# Tuning a minibinder against an OB-fold protein

The target is an OB-fold domain-containing protein from *Lampropedia aestuarii*.

Target sequence: MTNPPSSIHPVPALTQPYEEGLQAGVVRYQVCNCCGQAQTLARYACFACQATTLQWQDACGLGTVRAVTEVIRAPSEEFKALAPYTLVLVELQEGFRLMAHGQAGVRIGQRVQCTFFTLAGRTLLQCIAHDSA

Starting binder: GPARRRRRLSAAQLDRFWRQMRKLGVKVTPELKEDMADLLEEWAAENPPDFFPAAAEDEDASDSEVDAFIDEALQEILIDFFPPQ

Structure prediction before any mutation:
């Protein structure tokens, strides 16, 4: 919020480091300095031990598919050309899970790596097969 | 796996999450439900709504309060799959 005349500036969106990471080609996540818990989605505190000292780190980009699904009906015209598209729930090797786009045909249990693409002015995450095992 | 951790969201509240995900066009499968419920619980741990704990007689706080929490959680979890506001 850069409107100084009238309001207390909000804290910048907690997701900003994650979004900037995607633009730089990296998945960023939080690690608790107290207990070592890795977590996705920006938060004020560790979900495991409630400590508030969290550090952003870069993930290596490797993980395992935990769930696969589809979006059959596009939510907007810009996504319409993609539909149906694959979503995955992936657990990255650092020990946190996130939702991402997925390469068609990926399966539960498959090793994947993060790639990035641009759609509608946003950089988005896509998981693709790692070493095509 | 089996439900070894105690979830604070009730089955009825989780059913509302699945319905909202389907409205967004997501096919909800059994495998997705297990891991998604864990993510929702992790999200709720930071911002517990007033309908927590799920014990007691007021578990069904107003539908609008539950829906607002679900919408906020889904926007944060699914931000990369839907257009910006």
């Amino acid at each position: 919020m850069t409107n100084p005349p009238s309001s207390i500036h909000p804290v910048p969106a907690l997701t900003q480091p994650y979004e900037e990471g995607l633009q730089a080609g990296v998945v960023r996540y939080q690690v608790c300095n107290c207990c070592g818990q890795a977590q996705t989605l920006a938060r004020y505190a560790c979900f495991a031990c409630q400590a508030t000292t969290l550090q952003w780190q870069d993930a290596c980009g490797l993980g395992t598919v935990r769930a696969v699904t589809e979006v059959i009906r596009a939510p907007s015209e810009e996504f319409k050309a993609l539909a149906p598209y694959t979503l995955v729930l992936v657990e990255l090797q650092e020990g946190f899970r996130l939702m991402a786009h997925g390469q068609a045909g990926v399966r539960i249990g498959q090793r994947v790596q993060c790639t990035f693409f641009t759609l509608a002015g946003r950089t988005l995450l896509q998981c693709i097969a790692h070493d095509s095992a | 796996g089996p439900a070894r951790r105690r979830r604070r969201l009730s089955a009825a509240q989780l059913d509302r999450f699945w319905r909202q995900m389907r409205k967004l066009g997501v096919k909800v499968t059994p495998e997705l439900k297990e891991d998604m419920a864990d993510l929702l619980e992790e999200w709720a741990a930071e911002n517990p709504p007033d309908f927590f704990p799920a014990a007691a007689e007021d578990e069904d706080a107003s539908d609008s309060e539950v829906d607002a929490f679900i919408d906020e959680a889904l926007q944060e979890i699914l931000i990369d799959f839907f257009p910006p506001q």

All structures and binding outcomes here are computed predictions, with no experiment behind them.

## Trial 1

Pro84→Arg replaces a binder loop residue that grazes target Arg122. With it, the binder is predicted to grip about as well as the starting design, which remains the reference. Arg84 forms a salt bridge with target Glu19, but a charge pair so near the chain's end may be too mobile to matter.

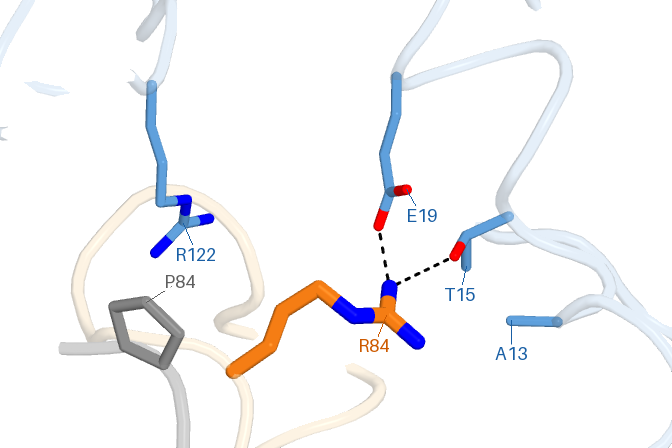
Pro84→Arg, old side chain gray and new orange, with target Glu19 and Arg122 in blue. Dashes in these pictures mark polar contacts in a single prediction; the discussion ignores those that don't recur across predictions.

## Trial 2

Glu31→Gly removes a side chain in the binder's second helix that rests against target Ile108. The predicted change in binding is a decrease. The variant has no reliable placement on the target, perhaps because glycine both gives up the contact and loosens the helix.

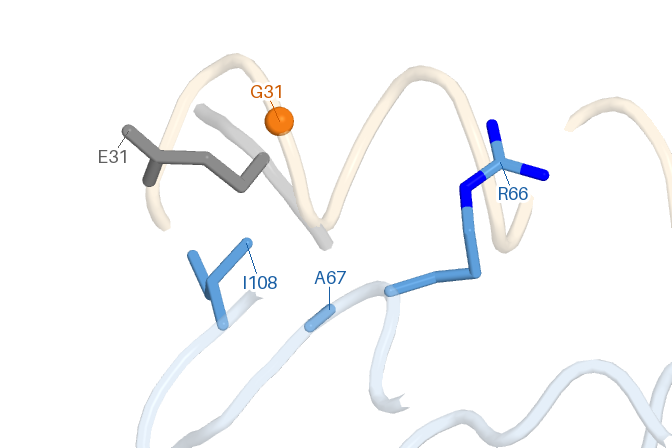
Glu31→Gly near target Arg66, Ala67 and Ile108.

## Trial 3

In Gly25→Gln + Glu42→Trp + Trp43→Phe + Ile79→Thr, the original Glu42 pairs with target Arg43 and Arg97, and Trp43 skims target Leu41. The backbones of Gly25 and Ile79 hydrogen-bond to target Ile72 and Arg122, respectively.

With these in place, the binder plausibly binds worse, according to the prediction. No dependable pose emerges. Losing two salt bridges is a likely cost, though the four effects cannot be separated.

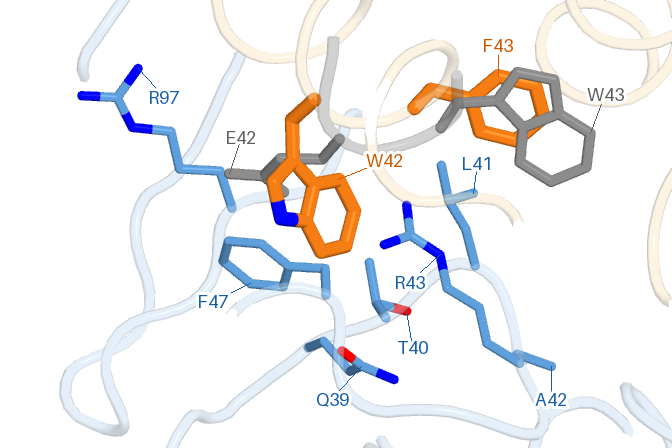
Glu42→Trp + Trp43→Phe near target Arg43, Phe47 and Arg97.

## Trial 4

Asp38→Ala + Glu42→Asp + Asp80→Glu + Phe81→Leu alters three acids: the first two pair with target Arg97, the third with target Arg122. Phe81 lies against target Leu87, Met99, Ala100 and His101.

This binder is predicted to grip worse, and its position is uncertain. Removing or resizing acids may disrupt salt bridges, which depend on reach as well as charge.

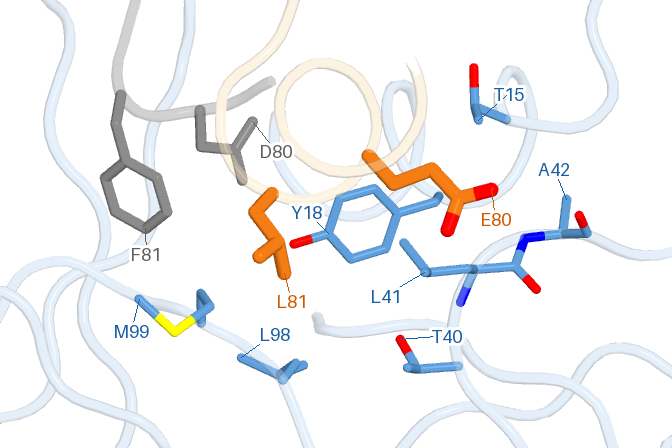
Asp80→Glu + Phe81→Leu, overlaid on the reference pose, with target Tyr18, Leu41 and Met99.

## Trial 5

Val26→Pro changes a binder loop residue lightly touching the target strand at Thr69, Glu70 and Val71. The computed effect on binding is a decrease, with no well-defined complex. Its neighbors Gly25 and Lys27 make backbone hydrogen bonds along this stretch of target, and proline's rigid ring may bend them out of alignment.

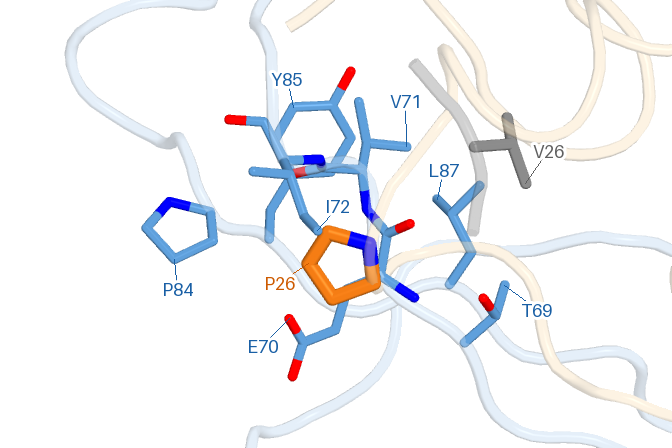
Val26→Pro, overlaid on the reference pose, beside target Thr69 through Ile72.

## Trial 6

Gly25→Met + Leu32→Trp + Asp38→Tyr + Ile77→Phe enlarges four residues. In order, the originals bond to target Ile72, lean on target Ala67 and Thr69, pair with target Arg97, and brush target Leu41 and Met99.

With these in place, the binder is expected to bind worse. It cannot be placed with confidence, possibly because the added bulk holds it away from the target's strands.

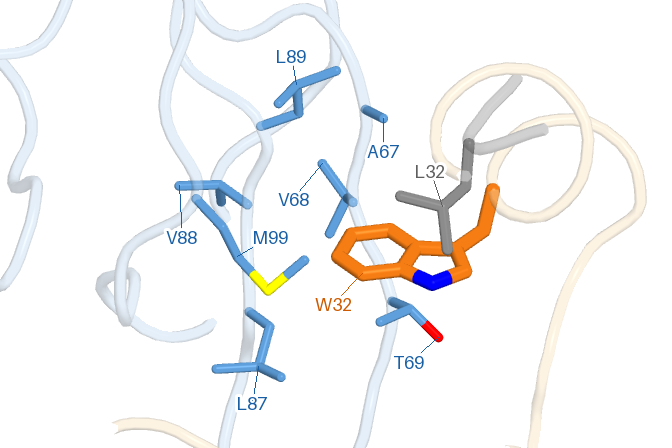
Leu32→Trp near target Ala67, Thr69 and Leu89.

## Trial 7

In Leu24→Phe + Met36→Phe + Glu46→Asp + Pro83→Val, the outgoing Leu24 grazes target Val71 and Met36 meets target Met99. Glu46 lies along the target's Arg43–Ala45 loop, and Pro83 against target Pro75 and Ser76.

The modelled binder grips worse and finds no clear pose. Two new rings could crowd the interface, but no contacts establish this.

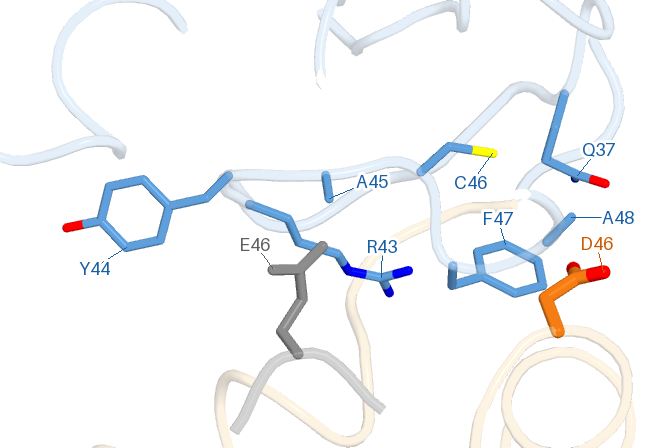
Glu46→Asp, overlaid on the reference pose, near target Arg43, Tyr44 and Ala45.

## Trial 8

Val26→Phe + Leu32→Met + Asp80→Ile + Phe82→Ala changes two residues beside target Thr69, the acid paired with target Arg122, and the ring resting on target Pro75. Predicted binding decreases, and the arrangement of the complex is unresolved. Losing both a polar partner and an aromatic surface from the third helix may contribute.

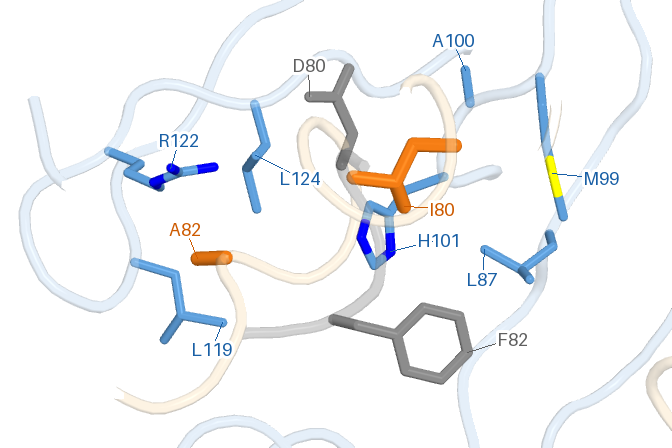
Asp80→Ile + Phe82→Ala near target His101, Arg122 and Leu124.

## Trial 9

Glu46→Ser shortens the residue that lies along the target's Arg43–Ala45 loop and hydrogen-bonds to its backbone. With serine in place, the prediction is that the binder plausibly binds better, and it becomes the reference.

Ser46 touches target Ala42 and makes backbone-to-backbone hydrogen bonds with target Tyr44 and Ala45. Binder Ala45 now meets target Phe47, and binder Pro48 meets target Tyr44. A small, uncharged side chain probably lets the two backbones approach closely.

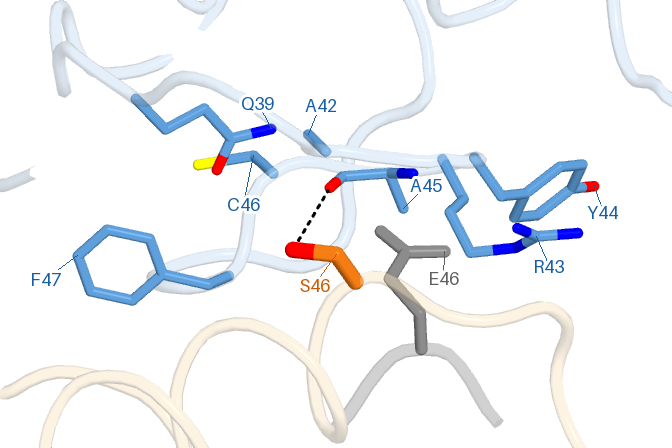
Glu46→Ser beside target Ala42, Tyr44 and Ala45.

## Trial 10

In Ala3→Lys + Leu24→Asp + Glu42→Ala + Ala45→Ser, the old Ala3 has no lasting contact and Leu24 skims target Val71 and Pro75. Binder Glu42 and Ala45 both touch target Phe47, and Glu42 pairs with target Arg97.

This binder is predicted to grip far worse, with no trustworthy pose. The deleted salt bridge and a new charge beside nonpolar residues are both possible causes.

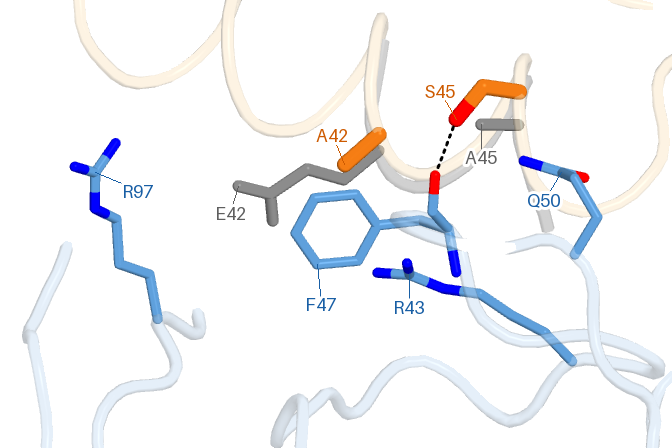
Glu42→Ala + Ala45→Ser near target Phe47, Gln50 and Arg97.

## Trial 11

Gly25→Ala + Leu39→Glu + Glu42→Asp + Ile77→Ser alters the glycine bonded to target Ile72 and an acid paired with target Arg97. Leu39 and Ile77 lightly touch target Leu89 and Leu41, respectively.

The computed change in binding is a large decrease, without a reliable placement. Making two hydrophobic helix residues polar may weaken the binder's own core as well as its interface.

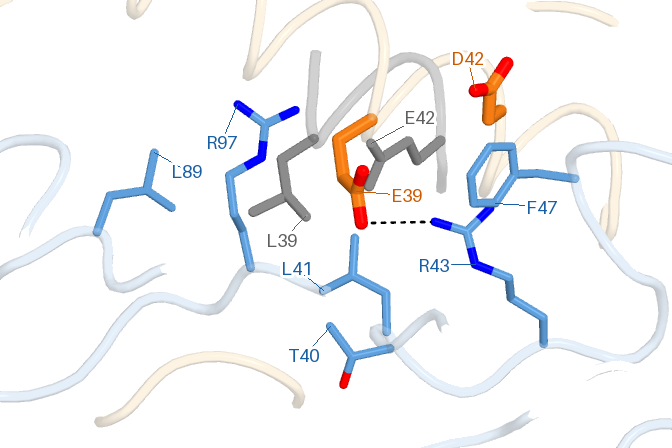
Leu39→Glu + Glu42→Asp near target Leu41, Leu89 and Arg97.

## Trial 12

In Thr29→Tyr + Glu31→Ala + Asp80→Gln + Phe82→Leu, the originals respectively graze target Val68, touch target Ile108, pair with target Arg122, and cover target Val71 and Pro75. With these in place, the binder is expected to bind about the same, so the reference stays.

Tyr29 hydrogen-bonds to target Glu70, and Gln80 to target Tyr18 and the Leu125 backbone. Ala31 and Leu82 lose their predecessors' packing, so gains and losses may cancel.

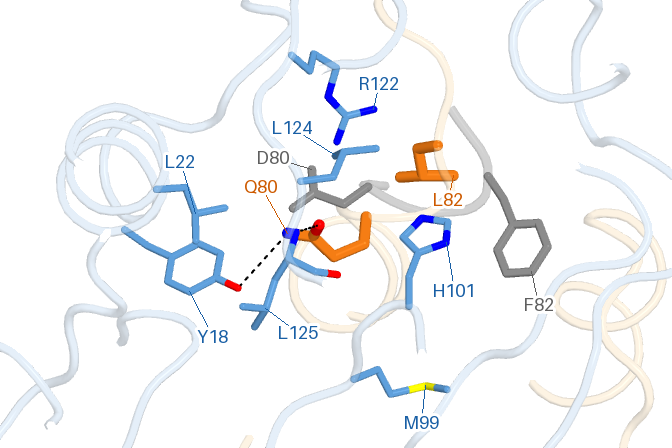
Asp80→Gln + Phe82→Leu near target Tyr18, Arg122 and Leu125.

## Trial 13

Leu32→Ile + Trp43→Phe + Ala45→Phe + Ser46→Ile replaces a leucine on target Ala67 and Thr69, plus three residues along the target's Ala42–Phe47 loop. This binder is predicted to grip far worse.

Ile32 and Phe43 keep their partners, but Phe45 has no stable contact. Ile46 touches target Phe47 without serine's backbone bonds, and binder Asp80 loses its salt bridge. Bulk at positions 45 and 46 probably spoils the close fit.

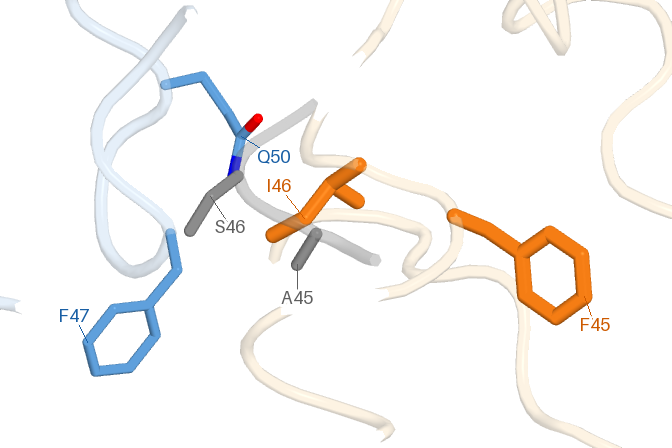
Ala45→Phe + Ser46→Ile near target Phe47 and Gln50, with the reference overlaid on the new pose.

## Trial 14

In Lys27→Phe + Gln75→His + Ile77→Arg + Pro83→Ala, the original Lys27 bonds through its backbone to target Thr69 and Glu70. Gln75 and Ile77 make only glancing contacts, while Pro83 sits against target Ser76 and Phe79. The modelled change in binding is a decrease.

Phe27 keeps the backbone bonds, but Ala83 only brushes target Pro75. Binder Phe82 leaves that proline, and binder Ile79 loses its bond to target Arg122, suggesting that the third helix's end sits less securely.

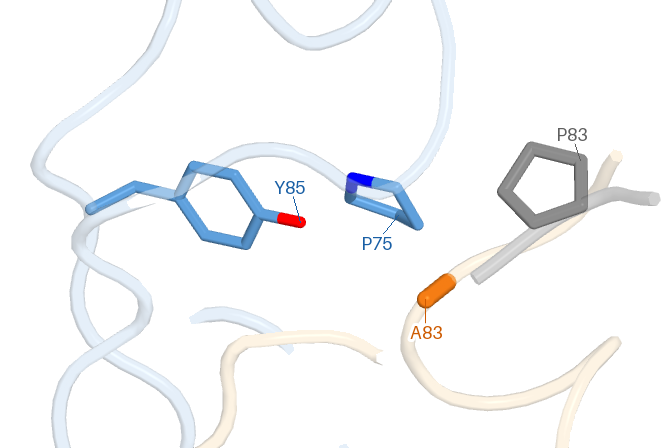
Pro83→Ala near target Pro75 and Tyr85, with the reference overlaid on the new pose.

## Trial 15

In Asp35→Glu + Asn47→Glu + Ile79→Arg + Pro83→Arg, the old Asp35 pairs with target Arg66 and Arg97, and Asn47 hydrogen-bonds to target Arg43. Ile79's backbone bonds to target Arg122, and Pro83 touches target Ser76 and Phe79. With these in place, the modelled binder plausibly binds better and becomes the reference.

Glu35 keeps both salt bridges and also reaches target Ala67. Arg79 meets target Thr15, Arg83 takes over the backbone bond to target Arg122, and Glu47 merely grazes target Tyr44. The longer acid at 35 may help, but its contribution is not isolated.

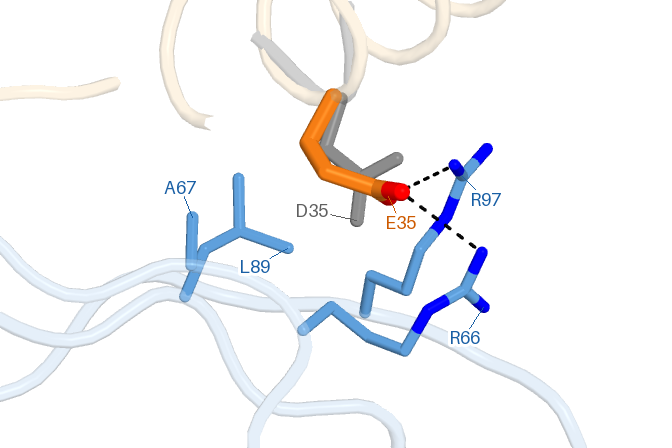
Asp35→Glu among target Arg66, Ala67, Leu89 and Arg97.

## Trial 16

Lys23→Glu reverses the charge of a first-helix residue in slight contact with target Arg73. This binder is predicted to grip about the same, and the substitution is not kept. Glu23 bonds to that arginine through its backbone, which may explain why its charge matters little.

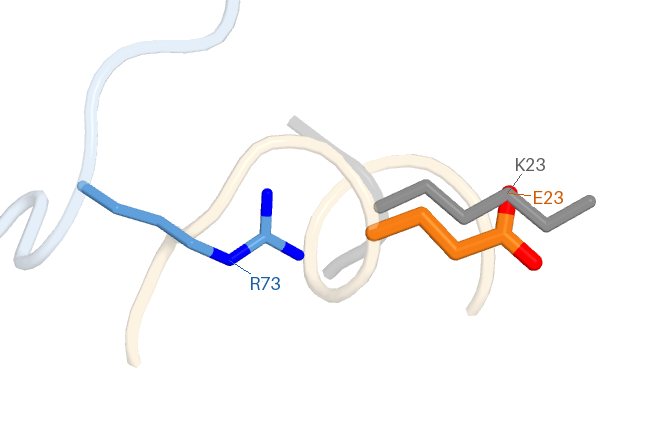
Lys23→Glu beside target Arg73.

## Trial 17

Glu76→Gln + Asp80→Asn + Phe81→Ile + Phe82→Tyr reworks the third helix. Glu76 skims target Thr15 and Leu41, and Asp80 pairs with target Arg122. Phe81 covers target Leu87 and Met99 through His101, while Phe82 touches target Val71, Pro75 and Leu87. Predicted binding increases, making this the reference.

Gln76 settles against target Thr15 and Leu41 and bonds to the target's Ala42 backbone. Asn80 hydrogen-bonds to target Tyr18 and the backbones of target Met99 and Leu125. Ile81 covers the same patch as before, and Tyr82 meets target Pro75 and Phe79. Unlike carboxylates, amides can donate hydrogen bonds, which may outweigh losing the salt bridge and binder Gly25's backbone bond. Credit nevertheless belongs to the set.

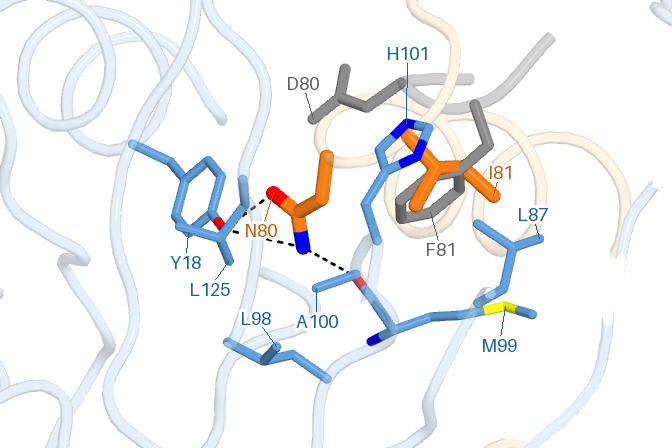
Asp80→Asn + Phe81→Ile among target Tyr18, Leu87, Met99, His101 and Leu125.

## Trial 18

Pro49→Glu changes a binder loop residue with no persistent target contact. With it in place, the binder is expected to bind about the same, and the reference stands. Although binder Arg79 gains contact with target Thr15, Glu49 finds no partner, which probably explains the result.

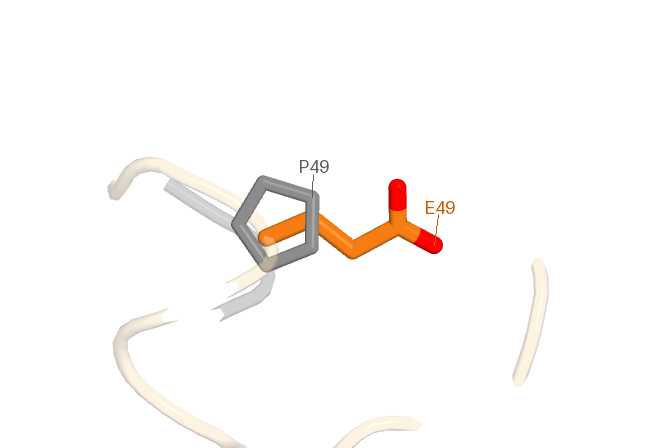
Pro49→Glu, with no target residue close enough to draw.

## Trial 19

In Glu31→Tyr + Phe69→Tyr + Tyr82→Met + Arg83→Tyr, the original Glu31 touches target Ala67 and Ile108, Phe69 meets target Arg43, and Tyr82 rests on target Pro75 and Phe79. Arg83 pairs with target Glu19 and bonds to target Arg122. This binder is predicted to grip worse.

Tyr31 and Met82 retain the packing, but Tyr69 loses its contact and Tyr83 loses both polar interactions. Binder Leu32 and Glu35 also leave target Leu89. Any of these losses could contribute.

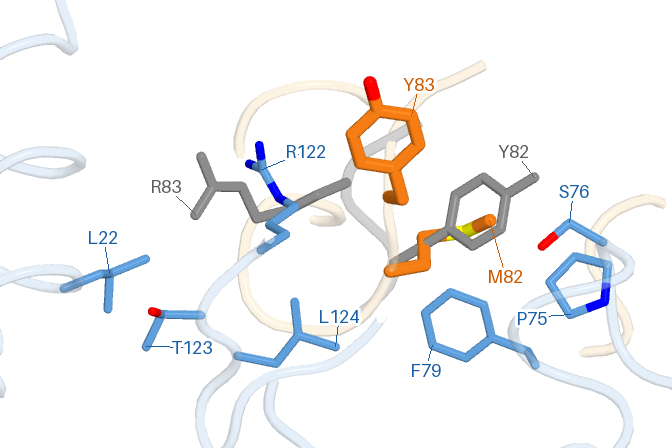
Tyr82→Met + Arg83→Tyr near target Pro75, Phe79 and Arg122.

## The resulting design

The best design comes from trial 17 and also carries the substitutions of trials 9 and 15. It is predicted to bind far better than the start, with a confidently modelled interface.

Final binder: GPARRRRRLSAAQLDRFWRQMRKLGVKVTPELKEEMADLLEEWAASEPPDFFPAAAEDEDASDSEVDAFIDEALQQILRNIYRPQ

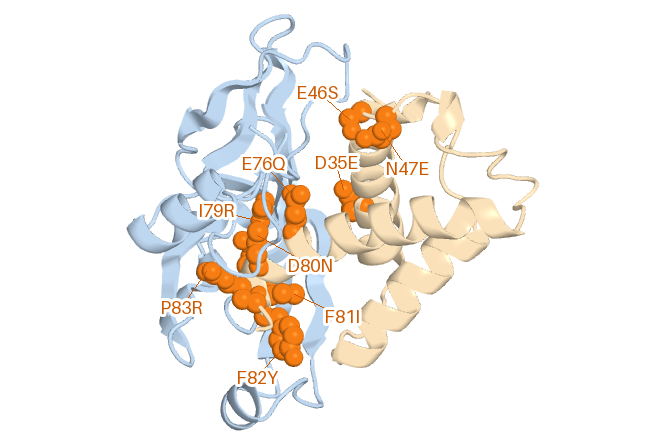
The final complex, target pale blue and binder pale orange, with side chains that differ from the start as orange spheres.

## What this target wants

Along the binder's second helix, the predictions favor acids at 35 and 42, facing target Arg66 and Arg97, and aliphatic Leu32 against the target's strands. Small residues suit 45 and 46, and Ser46 is the only improvement traced to one substitution. Nearby, binder Trp43, Glu47, Phe69 and Glu72 surround target Arg43.

Along the third helix, they favor a combination: amides at 76 and 80 that bond to the target backbone, a hydrophobic residue at 81 over target Leu87 and Met99, a sizable side chain at 82 against target Pro75, and arginines at 79 and just beyond the helix at 83.

The predictions argue against glycine at 31 and proline at 26, next to Lys27's backbone bonds. Less certainly, because these changes come in groups, they also disfavor replacing Glu42, adding bulk at 45 and 46, and making Leu24, Leu39 or Ile77 polar.